Student: I have a nanobody, a single antibody domain, and a small target protein called ORF076, possibly just one domain of it. Residues are numbered sequentially along each chain, so these are not standard antibody numbers.
Target, ORF076: MPIMLYYLNSEPRGNNYEVHSEECEYLPSSSHREFLGAFYDCQEAVQKAKNLHPSFKIDGCFFCSRDCHQF
Starting nanobody: QVQLQESGGGLVQAGGSLRLSCAASGTTFSILYRGWYRQAPGKEREFVATILLDGSTRYADSVKGRFTISRDNAKNTVYLQMNSLKPEDTAVYYCAVVALSDLTQLYWGQGTQVTVSS

Predicted starting complex, target first:
Amino acid sequence: MPIMLYYLNSEPRGNNYEVHSEECEYLPSSSHREFLGAFYDCQEAVQKAKNLHPSFKIDGCFFCSRDCHQF
Amino acid sequence: QVQLQESGGGLVQAGGSLRLSCAASGTTFSILYRGWYRQAPGKEREFVATILLDGSTRYADSVKGRFTISRDNAKNTVYLQMNSLKPEDTAVYYCAVVALSDLTQLYWGQGTQVTVSS
């Protein structure tokens, strides 16, 4: 998996916050996303998001982060 | 602290070419990710191209076959060769960098304007 930039929604969708890669069709606008880091896969991005926001329900985007999509 | 300086923007007619440069300074750390983003008026900043430390490249679909990203590691500089330019390529182009020292810190340049007239 190539390194990509990953972002987290600043606003929840229902009770979930989603991780998106930088090319995702469903990437939130600049004002509604938080940069997570440069990672090899979505698992690293999800873990970073959980570390930053322990109370959030973190999911991968169904389209760009399918391997991390659970909810 | 990484400082980025873009250059090479300007006014060009449709079908023309420009080469953008982004020189990085203020760090001795290896740079993992070098990329170009762009922002047209009234639109969100969008991914254009990236070249990674291992030399691999990736492009947005809208620029594949027309734009080429490259680098000169000795000069700590990344380039974007833009060919077959279209009016829809009009935007401010930003250099983006992530260094190996902190994979969670994204650095941006100030941007260089590219205007493509018909």
């Amino acid at each position: 998996m190539p390194i990509m930039l990953y972002y987290l929604n600043s606003e929840p969708r229902g009770n979930n916050y989603e991780v998106h890669s930088e090319e995702c069709e469903y990437l939130p606008s600049s004002s509604h996303r938080e940069f997570l880091g440069a990672f090899y896969d979505c698992q690293e991005a999800v873990q970073k998001a959980k570390n930053l926001h322990p109370s959030f329900k973190i999911d991968g985007c169904f389209f760009c982060s399918r391997d991390c999509h659970q909810f | 602290q990484v400082q980025l300086q873009e250059s090479g923007g300007g006014l060009v007619q449709a079908g023309g070419s420009l080469r953008l440069s982004c020189a990085a300074s203020g760090t001795t750390f290896s740079i993992l990710y070098r990329g170009w983003y762009r922002q047209a008026p009234g639109k969100e900043r969008e991914f254009v191209a990236t070249i990674l430390l291992d030399g691999s490249t990736r492009y947005a679909d809208s620029v594949k076959g027309r734009f080429t990203i490259s680098r000169d590691n000795a000069k700590n500089t990344v380039y974007l060769q833009m060919n077959s330019l279209k009016p829809e390529d009009t935007a401010v182009y930003y250099c983006a960098v992530v260094a190996l020292s902190d994979l969670t810190q994204l650095y941006w340049g100030q941007g260089t304007q590219v205007t493509v007239s018909s």
How does the starting design sit?

Tutor: Everything here is computed, the structures as well as the verdicts on binding; nothing has been measured. In the model, the nanobody covers the target's first few residues, a glutamate pair (Glu22 and Glu23), and the strand around Phe35 to Ala38. From CDR1, the binder's Leu32 touches target Ile3, while its Tyr33 rests on Leu5 and Glu22 and hydrogen-bonds to Glu22. From CDR2, Leu52 also meets Ile3. Arg58 lies against Met4, forms salt bridges with both glutamates, and its side chain hydrogen-bonds to the backbone of Ile3. In CDR3, Leu103 pairs backbone to backbone with Ala38, Thr104 touches Lys48, and Leu106 nestles against Leu5 and Phe35. The framework helps too: Tyr37 and Phe47 reach the glutamates, and Glu44 reaches Ser29 and Ser30.

Student: Start with Y33R and R58Y together, which swap a CDR1 tyrosine and a CDR2 arginine. Are they predicted to improve complementarity with the target?

Tutor: No, predicted binding worsens, so the starting design remains the parent. Arg33 still touches Leu5, forms a salt bridge with Glu22 and hydrogen-bonds to the backbone of Ile3. Tyr58 covers Pro2, Met4 and Glu23, with a hydrogen bond to Glu23. Much is replaced, but the positive charge no longer bridges both glutamates, which may be part of the cost.

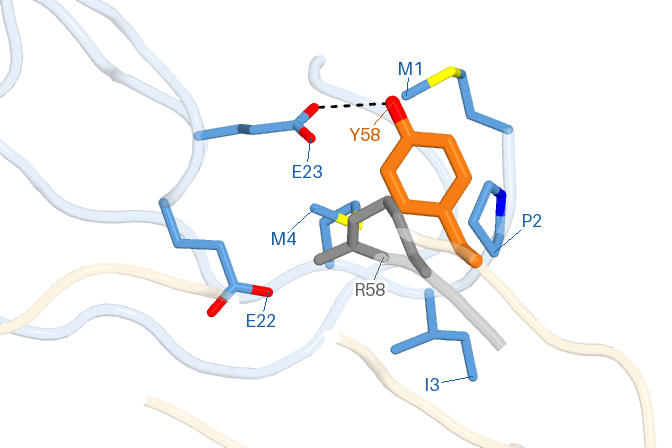
Close-up of R58Y, with the old side chain in gray, the new one in orange and target residues, including Met4, Glu22 and Glu23, in blue. Each close-up shows one of several predicted models, with close polar atoms joined by dashes; the text counts only contacts that most of the models share.

Student: Next, L32Y and Y33H in CDR1 with L52N in CDR2. Does this variant lose predicted affinity for the target?

Tutor: Yes, a large loss is predicted, and the parent stays. In the parent, Leu32 and Leu52 both touch Ile3, and Tyr33 serves Leu5 and Glu22. The variant's model is too uncertain to say what replaces those contacts. Putting polar asparagine where leucine met a greasy isoleucine is a plausible weakness, but three substitutions changed together and the blame can't be divided.

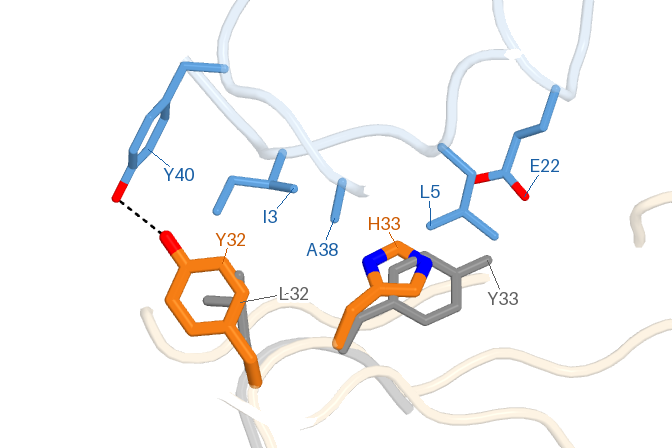
Close-up of Y33H and L32Y, with target residues including Ile3, Leu5 and Glu22.

Student: Now a single substitution in CDR2: R58K. How is it predicted to alter the interaction?

Tutor: The interaction is diminished, by a plain margin in the prediction, so Arg58 stays in the parent. Arginine was serving Met4, both glutamates and the Ile3 backbone at once. Lysine keeps the positive charge, so charge alone can't account for the drop. Perhaps its smaller charged group serves several partners less well, though the new contacts aren't modelled reliably enough to check.

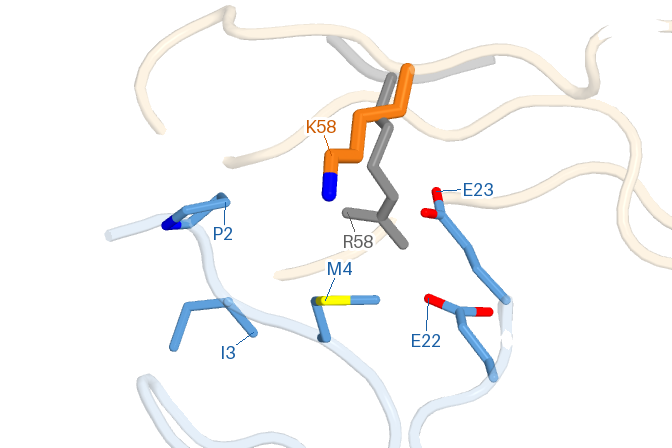
Close-up of R58K, with target residues including Ile3, Met4, Glu22 and Glu23.

Student: Take Y33K with R58Q. Where is that variant predicted to stand relative to the parent?

Tutor: Far behind it, so nothing is carried forward. The parent's Tyr33 combines an aromatic face for Leu5 with a hydrogen bond to Glu22, and Arg58 brings charge to both glutamates. Glutamine is neutral and can't form those salt bridges, a likely part of the loss. Lysine at 33 may contribute as well; the pair was tried only together, and its pose is unclear.

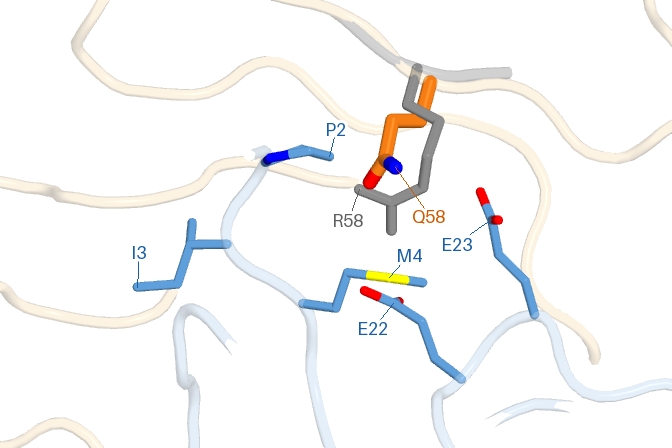
Close-up of R58Q, with target residues including Met4, Glu22 and Glu23.

Student: What about Y33L, R58E and, in CDR3, L103T? If we swap in that variant, is the binder expected to hold onto the target any differently?

Tutor: Yes, it is expected to lose much of its hold, and the parent is unchanged. R58E turns a positive side chain negative beside Glu22 and Glu23, so repulsion is the natural suspicion. Y33L also gives up the hydroxyl that bonds to Glu22. Leu103 met Ala38 through its backbone, so the effect of L103T is harder to guess. No dependable pose separates the three.

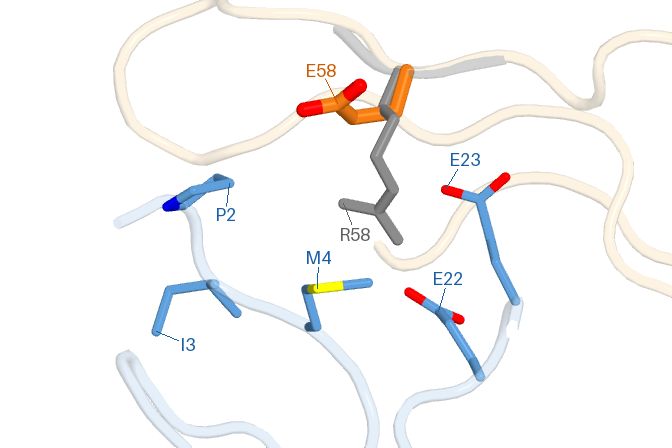
Close-up of R58E, laid onto the earlier design's pose, with target residues including Met4, Glu22 and Glu23.

Student: Consider Y33V, L52F and L106F, one substitution in each CDR. Is complementarity with the target predicted to improve?

Tutor: No, predicted binding is far worse, and the parent stands. Before the change, Leu106 fits against Leu5 and Phe35, and Leu52 against Ile3. Phenylalanine is bulkier than leucine and may not fit those places, while Val33 lacks tyrosine's ring and hydroxyl. That is only a guess, since the variant has no trustworthy contacts and the substitutions came as a set.

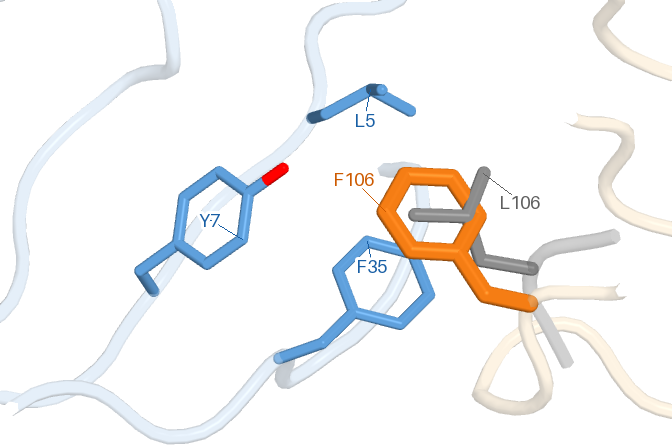
Close-up of L106F, with target residues Leu5, Tyr7 and Phe35.

Student: Then two acidic residues in CDR3, A99D and T104D. Does this variant lose predicted affinity?

Tutor: Yes, affinity is predicted to fall, and the parent is kept. Yet Asp104 does what its charge suggests: it still touches Lys48 and adds a salt bridge to it. Residue 99 has no steady contact with the target before or after. The contacts therefore don't explain the loss. The lesson is that one new salt bridge doesn't guarantee a better predicted interface.

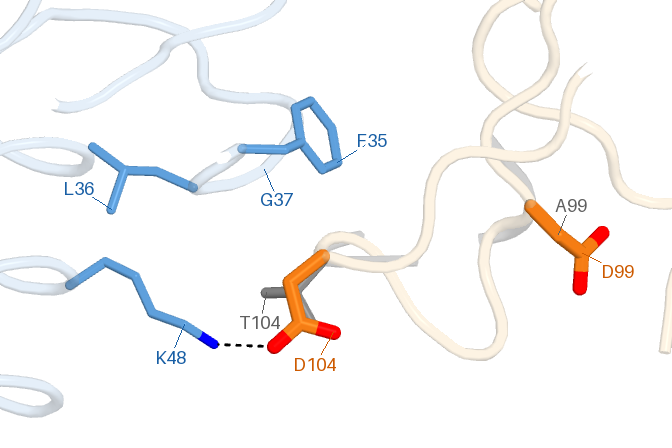
Close-up of T104D and A99D, with target residues including Phe35, Gly37 and Lys48.

Student: Try L32I, L52D and L106I. How are these predicted to alter the interaction?

Tutor: They enhance it in the prediction, so this variant becomes the new parent. Ile32 still touches Ile3, and Ile106 still covers Leu5 and Phe35. The chemistry changes most at 52, where the aspartate side chain hydrogen-bonds to the backbone of Ile3 and touches Pro2. Tyr33 now also reaches Ile3, and Thr50 reaches Met4. Arg58 gives up its bonds to Ile3 and Glu22 but keeps Glu23. Asp52's new hydrogen bond may help, though the three substitutions weren't separated.

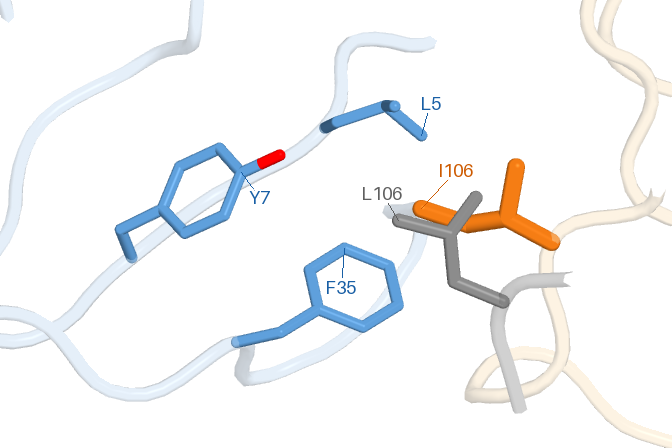
Close-up of L106I, with target residues Leu5, Tyr7 and Phe35.

Student: From that new parent, Y33F, D52E and I106T. Where is the variant predicted to stand?

Tutor: Far behind the parent, which stays as it was. Y33F removes only the hydroxyl, the group that can hydrogen-bond to Glu22. D52E keeps the negative charge on a longer side chain, and I106T puts a smaller, more polar residue against Leu5 and Phe35. Each could plausibly hurt, but the pose isn't reliable and no single one can be held responsible.

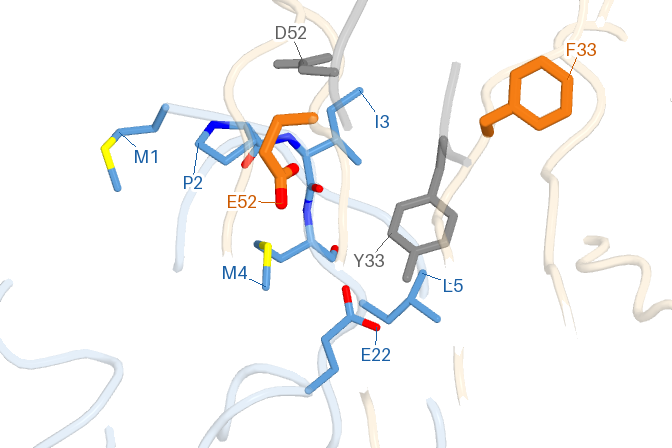
Close-up of D52E and Y33F, laid onto the earlier design's pose, with target residues including Ile3, Leu5 and Glu22.

Student: Let's test R58K again, now in the new parent. Is the binder expected to hold on any differently?

Tutor: Yes, it is expected to hold on better, and Lys58 joins the parent. The same substitution was predicted to hurt the starting design, so its effect depends on its surroundings. Here Arg58 had already lost its bonds to Ile3 and Glu22, leaving less for lysine to forfeit. Lys58 lies along Met1, Pro2, Met4 and Glu23, though the definite salt bridge to Glu23 is gone. Thr50 also gains contact with Pro2. Lysine's long, flexible chain may suit this mostly greasy patch.

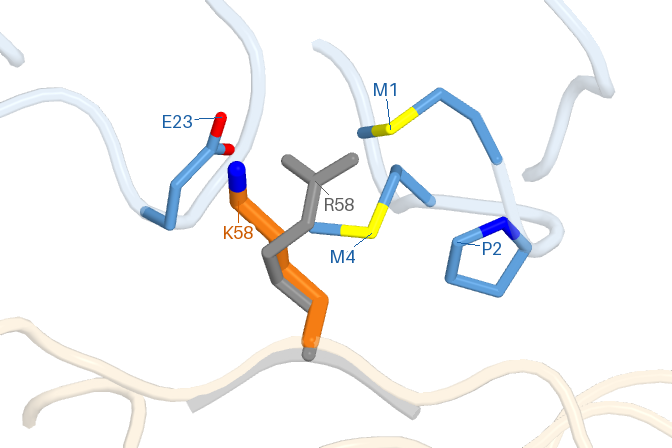
Close-up of R58K in the newer parent, with target residues Met1, Pro2, Met4 and Glu23.

Student: Next come Y33N, D52A and, in CDR3, V98Y. Is complementarity predicted to improve?

Tutor: No, predicted binding worsens greatly, and the parent holds. Asn33 has no aromatic ring to lay on Ile3 and Leu5, and Ala52 can't make aspartate's side-chain hydrogen bond to the Ile3 backbone. Val98 had been touching Ala38, where tyrosine is much larger. Any of these could matter, but they were changed together and the new contacts are uncertain.

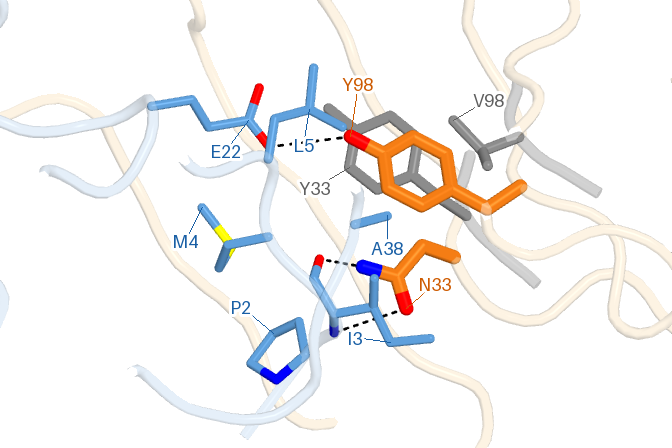
Close-up of Y33N and V98Y, with target residues including Ile3, Leu5, Glu22 and Ala38.

Student: A single CDR3 substitution now, Q105R. Does it lose predicted affinity?

Tutor: No, affinity is predicted to be about the same, so the parent keeps Gln105. Both glutamine and arginine only graze Phe35. With so little contact on either side, the added positive charge probably has no strong partner here.

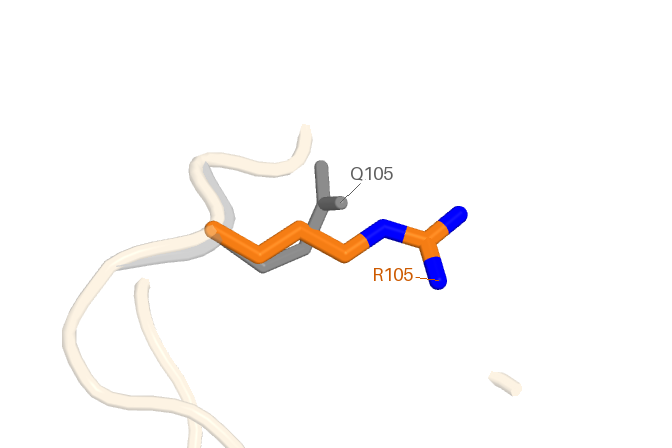
Close-up of Q105R, where no target residue is close enough to be drawn.

Student: Keep Q105R but add L103E. How is the pair predicted to alter the interaction?

Tutor: It enhances the interaction in the prediction, and both substitutions enter the parent. Since Q105R alone made little difference in the same parent, the gain points to L103E, or to the two acting together. The contacts don't explain it: the backbone pairing with Ala38 disappears, and Glu103 only brushes Phe35 and Gly37. Ile32 and Tyr37 loosen from Ile3 and Leu5, while Tyr33 adds Met4.

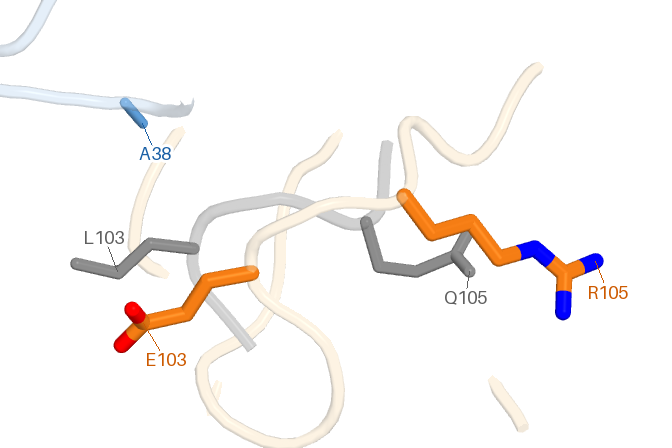
Close-up of L103E and Q105R, with target residue Ala38.

Student: Now T50I in CDR2 with T104W in CDR3. Where is this variant predicted to stand relative to the parent?

Tutor: Far behind, so both threonines remain. Thr50 sits against Pro2 and Met4, while Thr104 has only a light touch on Phe35 and Lys48. Tryptophan is far larger than threonine and may crowd its surroundings. Isoleucine at 50 is a smaller change in size but loses the hydroxyl. The pose is too doubtful to tell which matters.

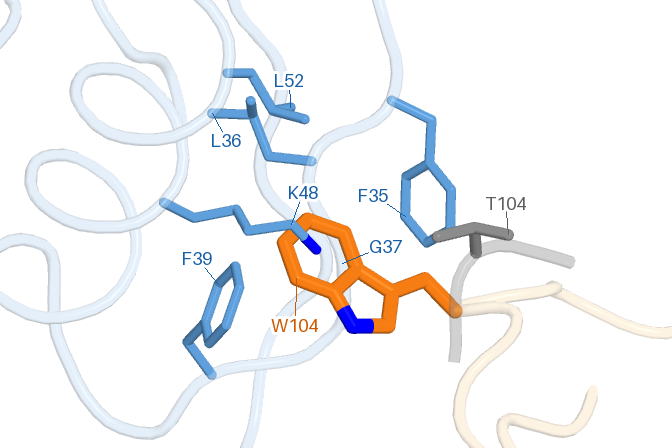
Close-up of T104W, laid onto the earlier design's pose, with target residues including Phe35, Gly37 and Lys48.

Student: Then I32V, Y33V and I106L. Is the binder expected to hold onto the target any differently?

Tutor: Yes, it is expected to hold far less well, and the parent doesn't change. Tyr33 was touching Ile3, Met4, Leu5 and Glu22, with a hydrogen bond to Glu22. Valine can offer neither the ring nor that bond, which makes Y33V a reasonable suspect. The other two are gentle swaps between greasy residues, but they weren't tested apart from it, and the new pose is unclear.

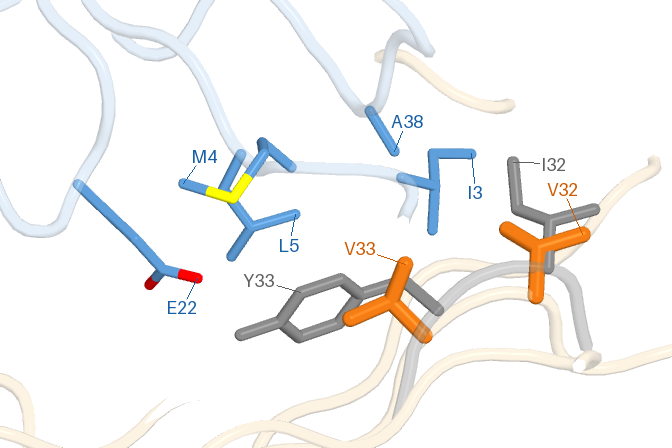
Close-up of Y33V and I32V, with target residues including Ile3, Met4, Leu5 and Glu22.

Student: And Y33I, T50F and S56L? Is complementarity predicted to improve?

Tutor: No, predicted binding is much worse, and the parent is retained. Thr50 and Ser56 are small residues touching Pro2, and Thr50 also meets Met4. Phenylalanine and leucine may be too bulky there, while Ile33 loses tyrosine's ring and its bond to Glu22. Again the model gives no dependable contacts, so the three share the doubt.

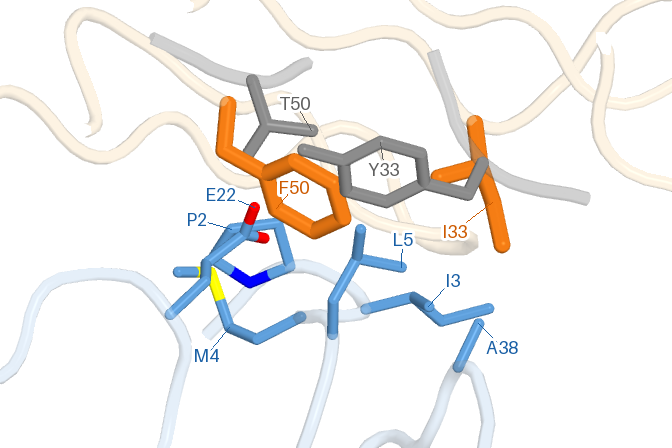
Close-up of Y33I and T50F, laid onto the earlier design's pose, with target residues including Pro2, Met4, Leu5 and Glu22.

Student: So which design comes out on top, and what has changed?

Tutor: The best is the parent that gained L103E and Q105R. Relative to the start it carries L32I, L52D, R58K, L103E, Q105R and L106I, and it is predicted to bind far better.
Final nanobody: QVQLQESGGGLVQAGGSLRLSCAASGTTFSIIYRGWYRQAPGKEREFVATIDLDGSTKYADSVKGRFTISRDNAKNTVYLQMNSLKPEDTAVYYCAVVALSDETRIYWGQGTQVTVSS

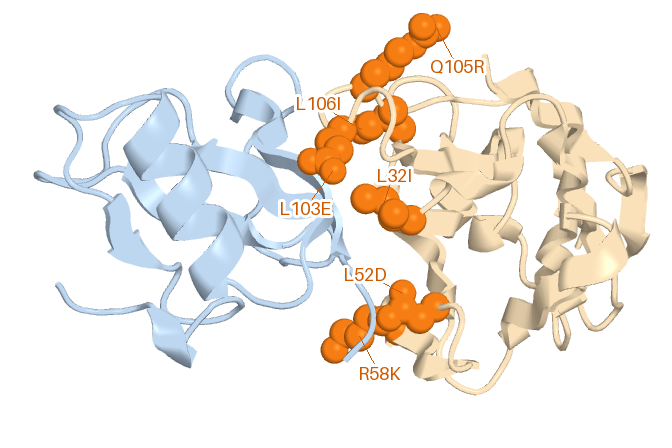
The whole final complex, with the target in pale blue, the binder in pale orange and the side chains that differ from the start as orange spheres.

Student: What does this target want from a binder?

Tutor: The predictions favor Tyr33 at the center, its ring against Ile3, Met4 and Leu5 and a hydrogen bond to Glu22. Every replacement tried there lost, though always alongside other changes. At 58, they favor a long, positive side chain near Glu23: arginine in the starting design, lysine once Asp52 and its companions were present. Neutral or negative replacements appeared only in losing sets.

At 52, aspartate suits the exposed Ile3 backbone, with glutamate and alanine both in losing combinations. Position 106 wants a mid-sized greasy residue against Leu5 and Phe35; leucine and isoleucine both appear in confident models, while phenylalanine and threonine came only with losses. Small residues at 50 and 56 fit beside Pro2, and larger ones look risky. Val98 against Ala38 is also worth keeping, as its one replacement lost in company.

Glu103 is favored, but without a clear contact-based reason, and 105 tolerates glutamine or arginine. The framework residues Tyr37, Glu44 and Phe47 support the edge near Ser29, Ser30 and the glutamates, and were never varied. Above all, avoid judging a substitution by one attractive contact, or assuming its effect will carry over to a different parent.